Client: The target is a CSN8/PSMD8/EIF3K domain-containing protein from Apatococcus, possibly just one domain of it.

Target sequence: MDGQGLDHWQIALHREEWTQVAPHLDSLELELGRALSNNWPVDVHILGHIYNGDLADARFVWKRAPKAAQQVASNQAAFVLLQHLWNKEYQTRWHAINSQHWRPETVPLVIAVASKLRGQTLDLISGAYTSITVEKASTFLGCSADDTLKAARSQQWELAEDGATLKVTRPPPSQTERSSIKQLQHLSQYVLRLEA

Starting nanobody: QVQLQESGGGLVQAGGSLRLSCAASGNIFSLNYTGWYRQAPGKERELVAGITSNGGTNYADSVKGRFTISRDNAKNTVYLQMNSLKPEDTAVYYCAVLTLDGSGPFRATRYWGQGTQVTVSS

This is the structural model for those sequences.
Amino acid sequence: MDGQGLDHWQIALHREEWTQVAPHLDSLELELGRALSNNWPVDVHILGHIYNGDLADARFVWKRAPKAAQQVASNQAAFVLLQHLWNKEYQTRWHAINSQHWRPETVPLVIAVASKLRGQTLDLISGAYTSITVEKASTFLGCSADDTLKAARSQQWELAEDGATLKVTRPPPSQTERSSIKQLQHLSQYVLRLEA
Amino acid sequence: QVQLQESGGGLVQAGGSLRLSCAASGNIFSLNYTGWYRQAPGKERELVAGITSNGGTNYADSVKGRFTISRDNAKNTVYLQMNSLKPEDTAVYYCAVLTLDGSGPFRATRYWGQGTQVTVSS
């Protein structure tokens, strides 16, 4: 316990030390040495693990949470988001993020998670497409066409003459990525020669 | 970019009231969080009150029942009504909006105002 009665995870949340939220909750749970209380911050604990990419740990938080905590709307919202991530349901996760059931004090962490997930989606689009429709990009990003166009401008993707297609600028490969891409190109050329 | 303009600070007697305003301009995503923070001399900045884009609010224990945060979506403005002010409320008060960067790649960014001084005399 630190400060004016706040636990370390609460302090981390207020200081926006997102990576430390779940570890502090894990440490508090270990220190208490008992089953999670009915008022345990399950939503924050799950979101903290999601932020750190630890989906299995997030799932175990839900599994060990008491029934009363599982009935809290904000905890349920975190579990729904977790289910979409675990099942790799890329389009439906955004409904969970935009839930009306988040506790206000949890919303900054939800925003941080949403930012990380959308950044990952932009990276996937950049790596997978040379062009993509505004409609399809908006579906992947879980946002309006207007917000998609703003994100596209920030990535220096150009809107095509049809007003509906984005020309995706592929990021320059890192030194490691260049080696991997070169190996894949060589293998593809081998396959083509064997088929001929 | 998001820009914030605070107003409403000043000198007030203990027991008095002030209303702080934070007018926001720029691109703000639908999911956002606006907070009032304060920093007294020699102390760390602390959250006083926060309000979500859909109206949910939270308060520091030290101000519950005395302070009220609210929003006017038409004016893109968040308010902090401070009642029953005490000398320990003396601080520079900052408005901040946490949102996704509306002109950028969805980076979670906290935009700060310049601060407004609140001084409560005994």

Where is the site?

Consultant: It is mostly helical, covering target residues 97 to 122 and 141 to 155, plus Glu16 and Trp18. Numbering is sequential along each chain, not an antibody scheme. All structures and outcomes here are computed, not measured. Each mutant is compared with the parent, the best design so far.

Client: What is your best estimate of how L98D affects binding?

Consultant: It weakens it greatly, by this estimate. In CDR3, Leu98 rests against the target's Pro108 and Ile111, and with aspartate no reliable pose emerges. Burying a charge on that nonpolar patch is probably costly.

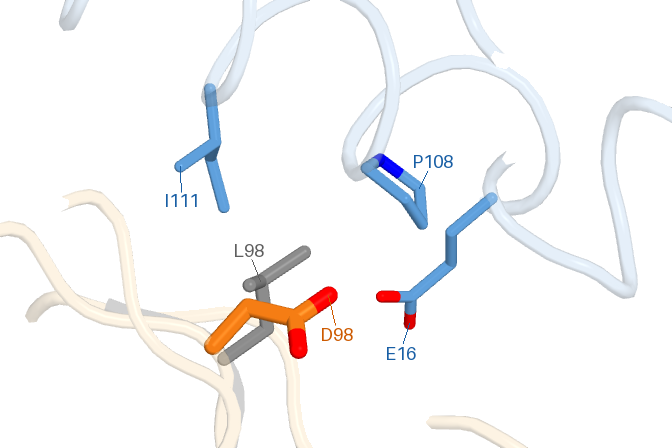
L98D overlaid on the parent's pose near target Glu16, Pro108 and Ile111, with the old side chain gray, the new one orange and target residues blue. Here and below, any dashes link polar atoms that lie close in one sampled model; the text goes by what most predictions agree on, which may be fewer bonds.

Client: Does binding rise after T52E with P105A?

Consultant: No, predicted binding falls sharply. Thr52 in CDR2 lies against target Pro104 and Val107, while Pro105 in CDR3 grazes target Leu122, Ser154 and Gln155. The mutant has no dependable pose. Glutamate may suit its nonpolar neighbors poorly, but either edit could be responsible.

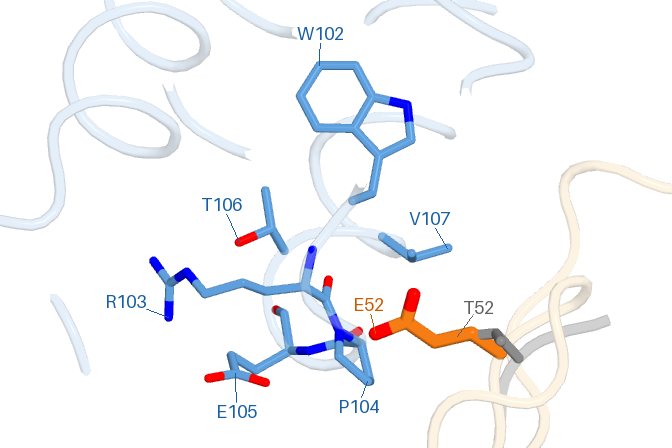
T52E overlaid on the parent's pose, beside target residues Trp102 through Val107.

Client: Do N58I and L100V cost us anything?

Consultant: Yes, binding is lost in the prediction. In CDR2, Ile58 keeps asparagine's contact with target Pro104 and adds Glu105. In CDR3, Val100 still meets target Ser115 but loses Arg118. The shorter reach may matter, though the edits are not separated.

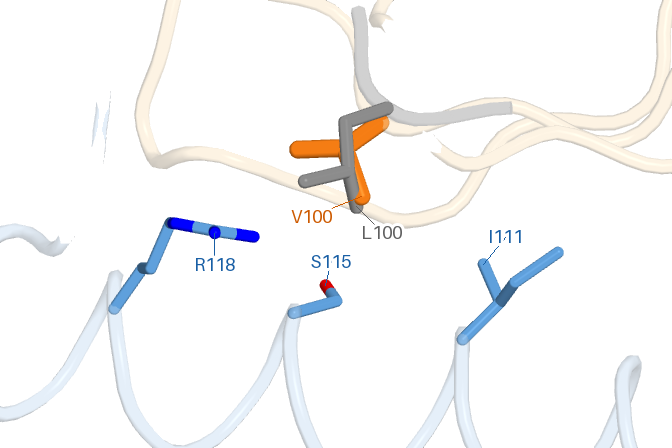
L100V with target Ile111, Ser115 and Arg118.

Client: Is the G104E mutant worse at binding than the parent?

Consultant: No, they're predicted to be comparable. This CDR3 position gives up its backbone hydrogen bond to target Ser154, and the binder's Phe106 loses target Leu122. Neither contact seems essential, and the parent stays.

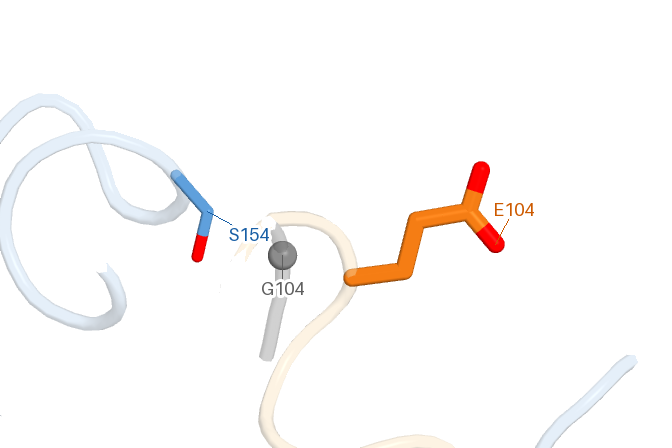
G104E beside target Ser154.

Client: If we make G104A and P105G, do we lose affinity?

Consultant: No, predicted affinity climbs greatly, and this becomes the parent. Ala104 loses the hydrogen bond to target Ser154. Gly105 skims target Leu122, Ser154 and Gln155 as proline does, adding Gly119. These contacts don't explain the gain. Moving the flexible glycine may let CDR3 settle better, but neither edit can be credited alone.

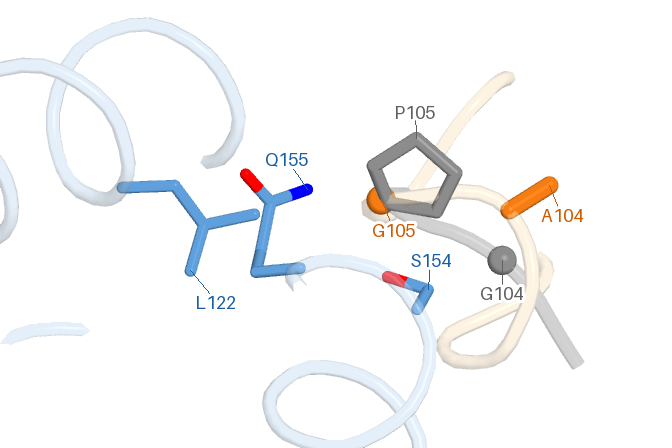
G104A and P105G near target Leu122, Ser154 and Gln155.

Client: Would you expect S30G to strengthen, weaken or preserve binding?

Consultant: Preserve it, by this estimate. Ser30 in CDR1 only brushes target Asn98, so glycine has little to lose. It makes no steady contact, while the binder's Leu31 picks up target Val107. The edit is not kept.

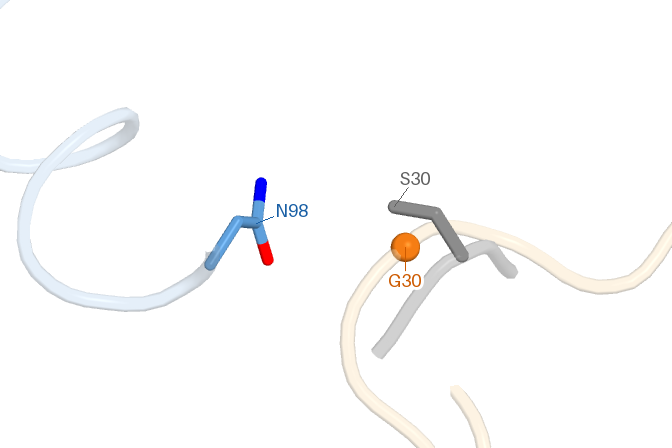
S30G near target Asn98.

Client: Does binding rise with F106I and R110K?

Consultant: No, it falls steeply in the model. In CDR3, Phe106 nestles among target Arg118, Leu122, Leu141, Cys143 and Ala151, with its backbone hydrogen-bonded to Ser115. The binder's Arg110 forms a salt bridge with target Glu16. The mutant finds no trustworthy pose. Isoleucine may underfill the ring's space, or lysine may pair less well.

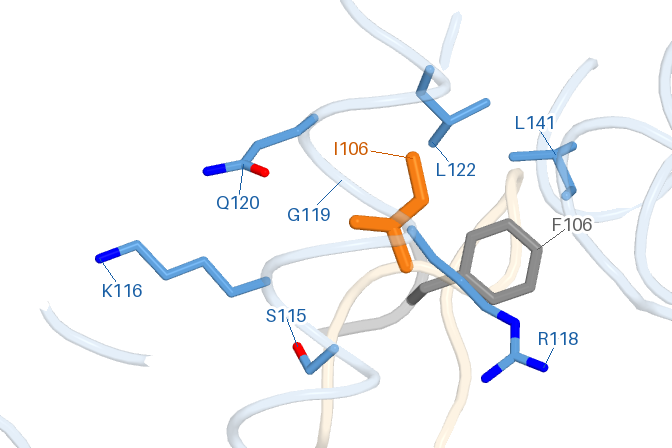
F106I overlaid on the parent's pose, among target residues including Ser115, Arg118, Leu122 and Leu141.

Client: Is there a cost to L98V with L100F?

Consultant: Yes, a large predicted loss. Val98 keeps target Ile111 but loses Pro108, while Phe100 keeps Ile111 and Ser115 and trades Arg118 for Ala114. Both mutants at binder position 100 lose Arg118, which is suggestive, although each carries a second edit.

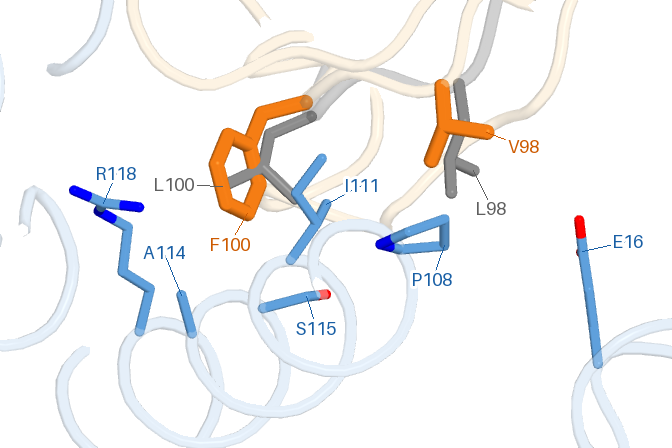
L98V and L100F with target Glu16, Pro108, Ile111, Ala114, Ser115 and Arg118.

Client: Is the mutant with G56W and R107S worse than the parent?

Consultant: Yes, far worse by prediction. Trp56 in CDR2 presses against target Pro104, which glycine hardly reaches. Position 107 in CDR3 grazes target Ser115 either way, and the binder's Asn27 gains target Lys150. The contacts don't account for the drop, so loop shape may be involved.

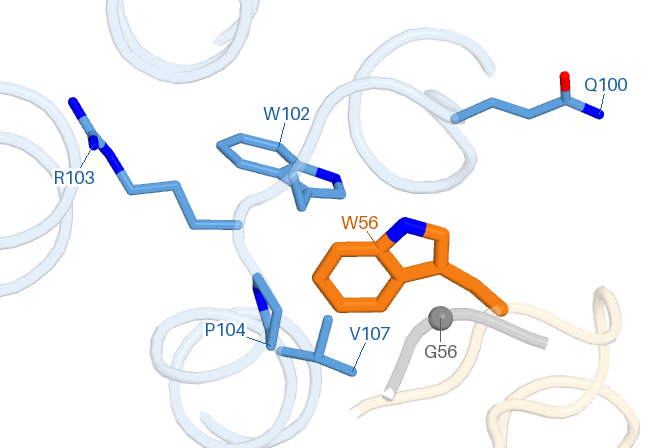
G56W near target Gln100, Trp102, Arg103, Pro104 and Val107.

Client: If we make L98F, do we lose affinity?

Consultant: No, we gain it in the model, and this is the new parent. Phe98 keeps target Pro108 and Ile111 and also reaches Trp18, so the ring likely covers this nonpolar patch more fully. The binder's Gly105 also gains a backbone hydrogen bond to target Ser154.

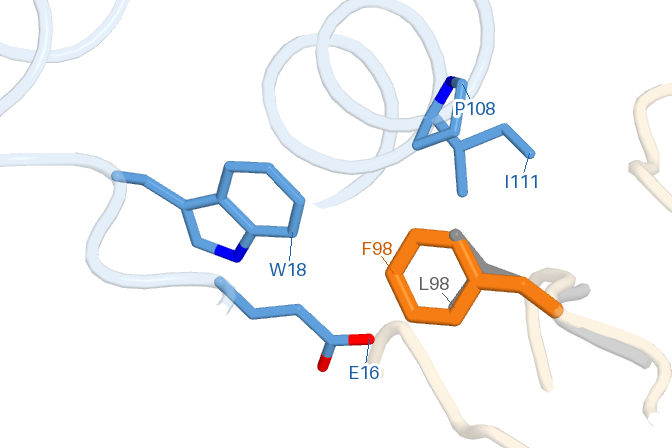
L98F with target Glu16, Trp18, Pro108 and Ile111.

Client: What is your estimate for F98R?

Consultant: It weakens binding, by this estimate. Arg98 retains target Pro108 and Ile111 and forms a salt bridge with Glu16, but loses Trp18. The binder's Asn58 adds target Glu105. The charge pair apparently doesn't make up for the aromatic packing.

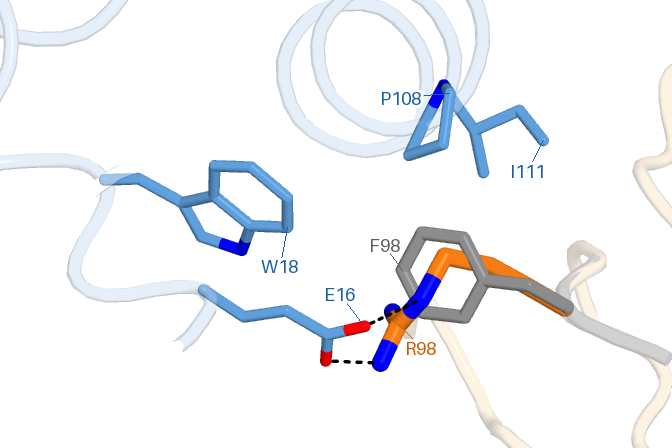
F98R with target Glu16, Trp18, Pro108 and Ile111.

Client: Does binding go up after Y33I?

Consultant: No, it stays flat in the prediction. In CDR1, Ile33 keeps tyrosine's contact with target Val107 and swaps Pro108 for Pro104. The binder's Phe29 and Leu100 lose target Arg118 and Ala114, respectively. A ring seems optional at position 33, but the parent stands.

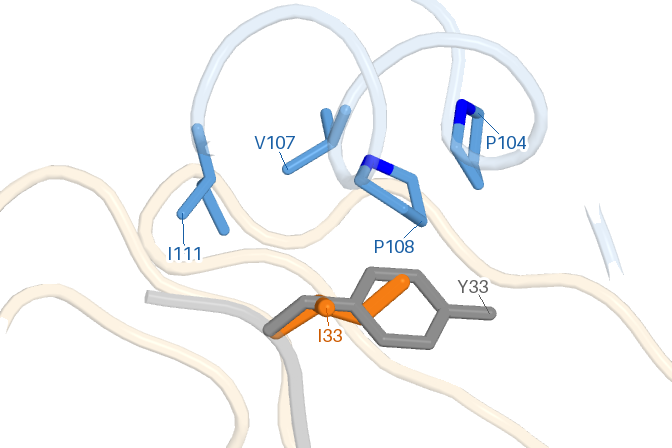
Y33I with target Pro104, Val107, Pro108 and Ile111.

Client: Do G56L and F106Q cost us any binding?

Consultant: Yes, a great deal is predicted to go. Leu56 leans on target Pro104, but Gln106 leaves phenylalanine's pocket, only skimming target Ser115 and Arg118. The pose moves, and the backbone hydrogen bonds from binder positions 102, 105 and 106 disappear. Losing the ring is a plausible cause, though G56L may contribute.

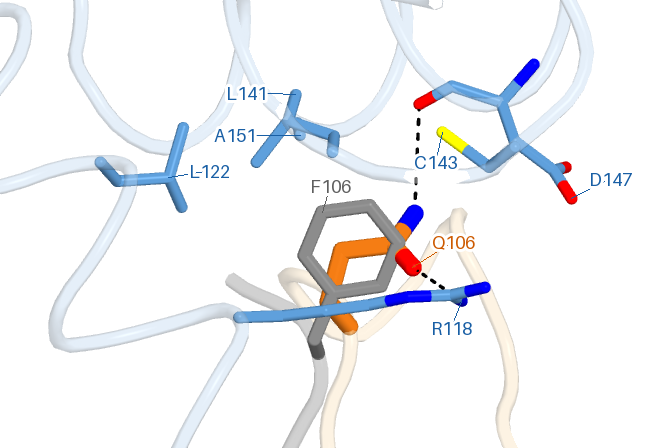
F106Q with target Arg118, Leu122, Leu141, Cys143, Asp147 and Ala151.

Client: Does L31V with G56Y bind worse than the parent?

Consultant: Yes, much worse, as modelled. In CDR1, Val31 keeps target Ile111 and adds Asn98, which also hydrogen-bonds to the binder's Ser30. Tyr56 meets target Pro104. However, the binder's Tyr33 loses target Val107 and Pro108, and Phe29 loses Cys143. Every mutant enlarging Gly56 fares badly, though always alongside another edit.

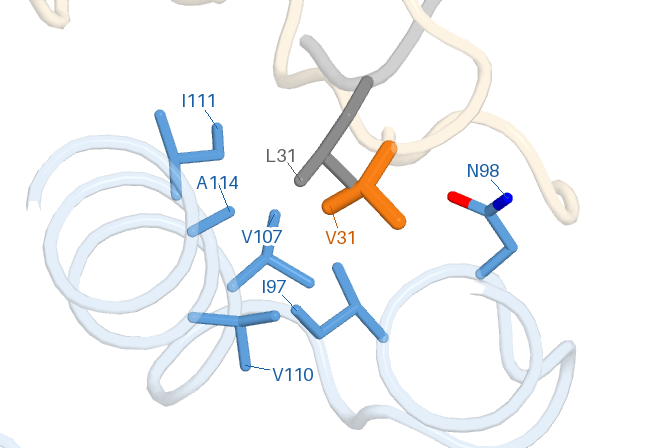
L31V with target Ile97, Asn98, Val107, Val110, Ile111 and Ala114.

Client: If we make F29W, do we lose affinity?

Consultant: Yes, predicted affinity falls. In CDR1, Trp29 touches the same target residues as phenylalanine: Arg118, Cys143 and Asp147. The contacts leave the loss unexplained, though the larger ring may fit less comfortably.

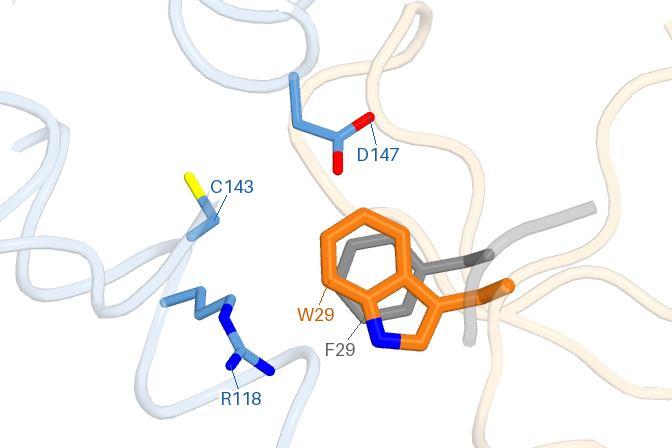
F29W with target Arg118, Cys143 and Asp147.

Client: How do you estimate N54Q affects binding?

Consultant: It preserves it, by this estimate. Both amides at this CDR2 position rest on target Gln100, so the extra length seems to matter little. Asn54 stays.

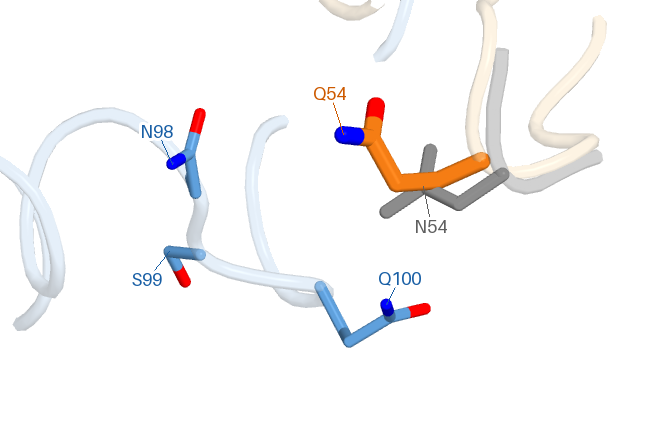
N54Q near target Asn98, Ser99 and Gln100.

Client: Does binding rise after F29R with G102E?

Consultant: No, computed binding stays level, so neither edit is kept. Arg29 exchanges phenylalanine's packing for a salt bridge with target Asp147. In CDR3, Glu102 forms another with target Lys150, but loses glycine's backbone hydrogen bond to Ala151 and sits near the like-charged Asp147. Gains and losses may cancel.

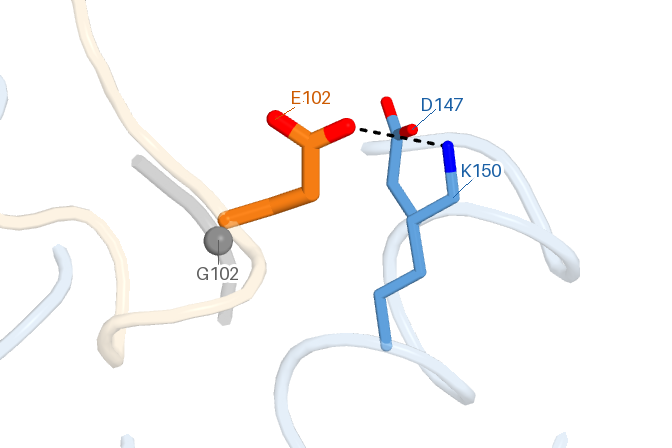
G102E with target Asp147 and Lys150.

Client: Which design is best overall?

Consultant: The one carrying L98F, G104A and P105G. It is predicted to bind far better than the start, and its modelled interface is confident.

Final sequence: QVQLQESGGGLVQAGGSLRLSCAASGNIFSLNYTGWYRQAPGKERELVAGITSNGGTNYADSVKGRFTISRDNAKNTVYLQMNSLKPEDTAVYYCAVFTLDGSAGFRATRYWGQGTQVTVSS

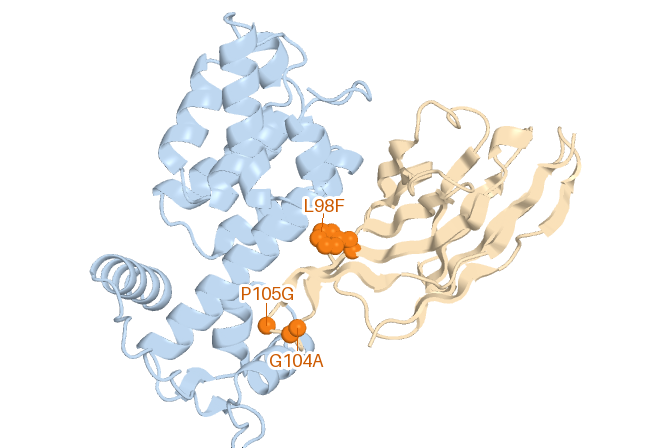
The final complex, with the target pale blue, the binder pale orange and side chains that differ from the start as orange spheres.

Client: What does this target want from a binder?

Consultant: The predictions favor an interface led by CDR3, with Phe98 against target Trp18, Pro108 and Ile111, and the Ala104 and Gly105 pair in the loop. On evidence from double edits, they also favor Phe106 in the pocket by target Leu122 and Leu141, Leu100 reaching Arg118, and Arg110 paired with Glu16. The best design also makes backbone hydrogen bonds to target Ser115, Ala151 and Ser154.

Binder positions 30, 33 and 54 tolerate the replacements tried, while position 29 prefers phenylalanine to tryptophan. The predictions argue against charge at position 98 and, less firmly, against glutamate at 52 or bulk at 56. New salt bridges bring no predicted net gain in these mutants, where they come at the expense of aromatic packing.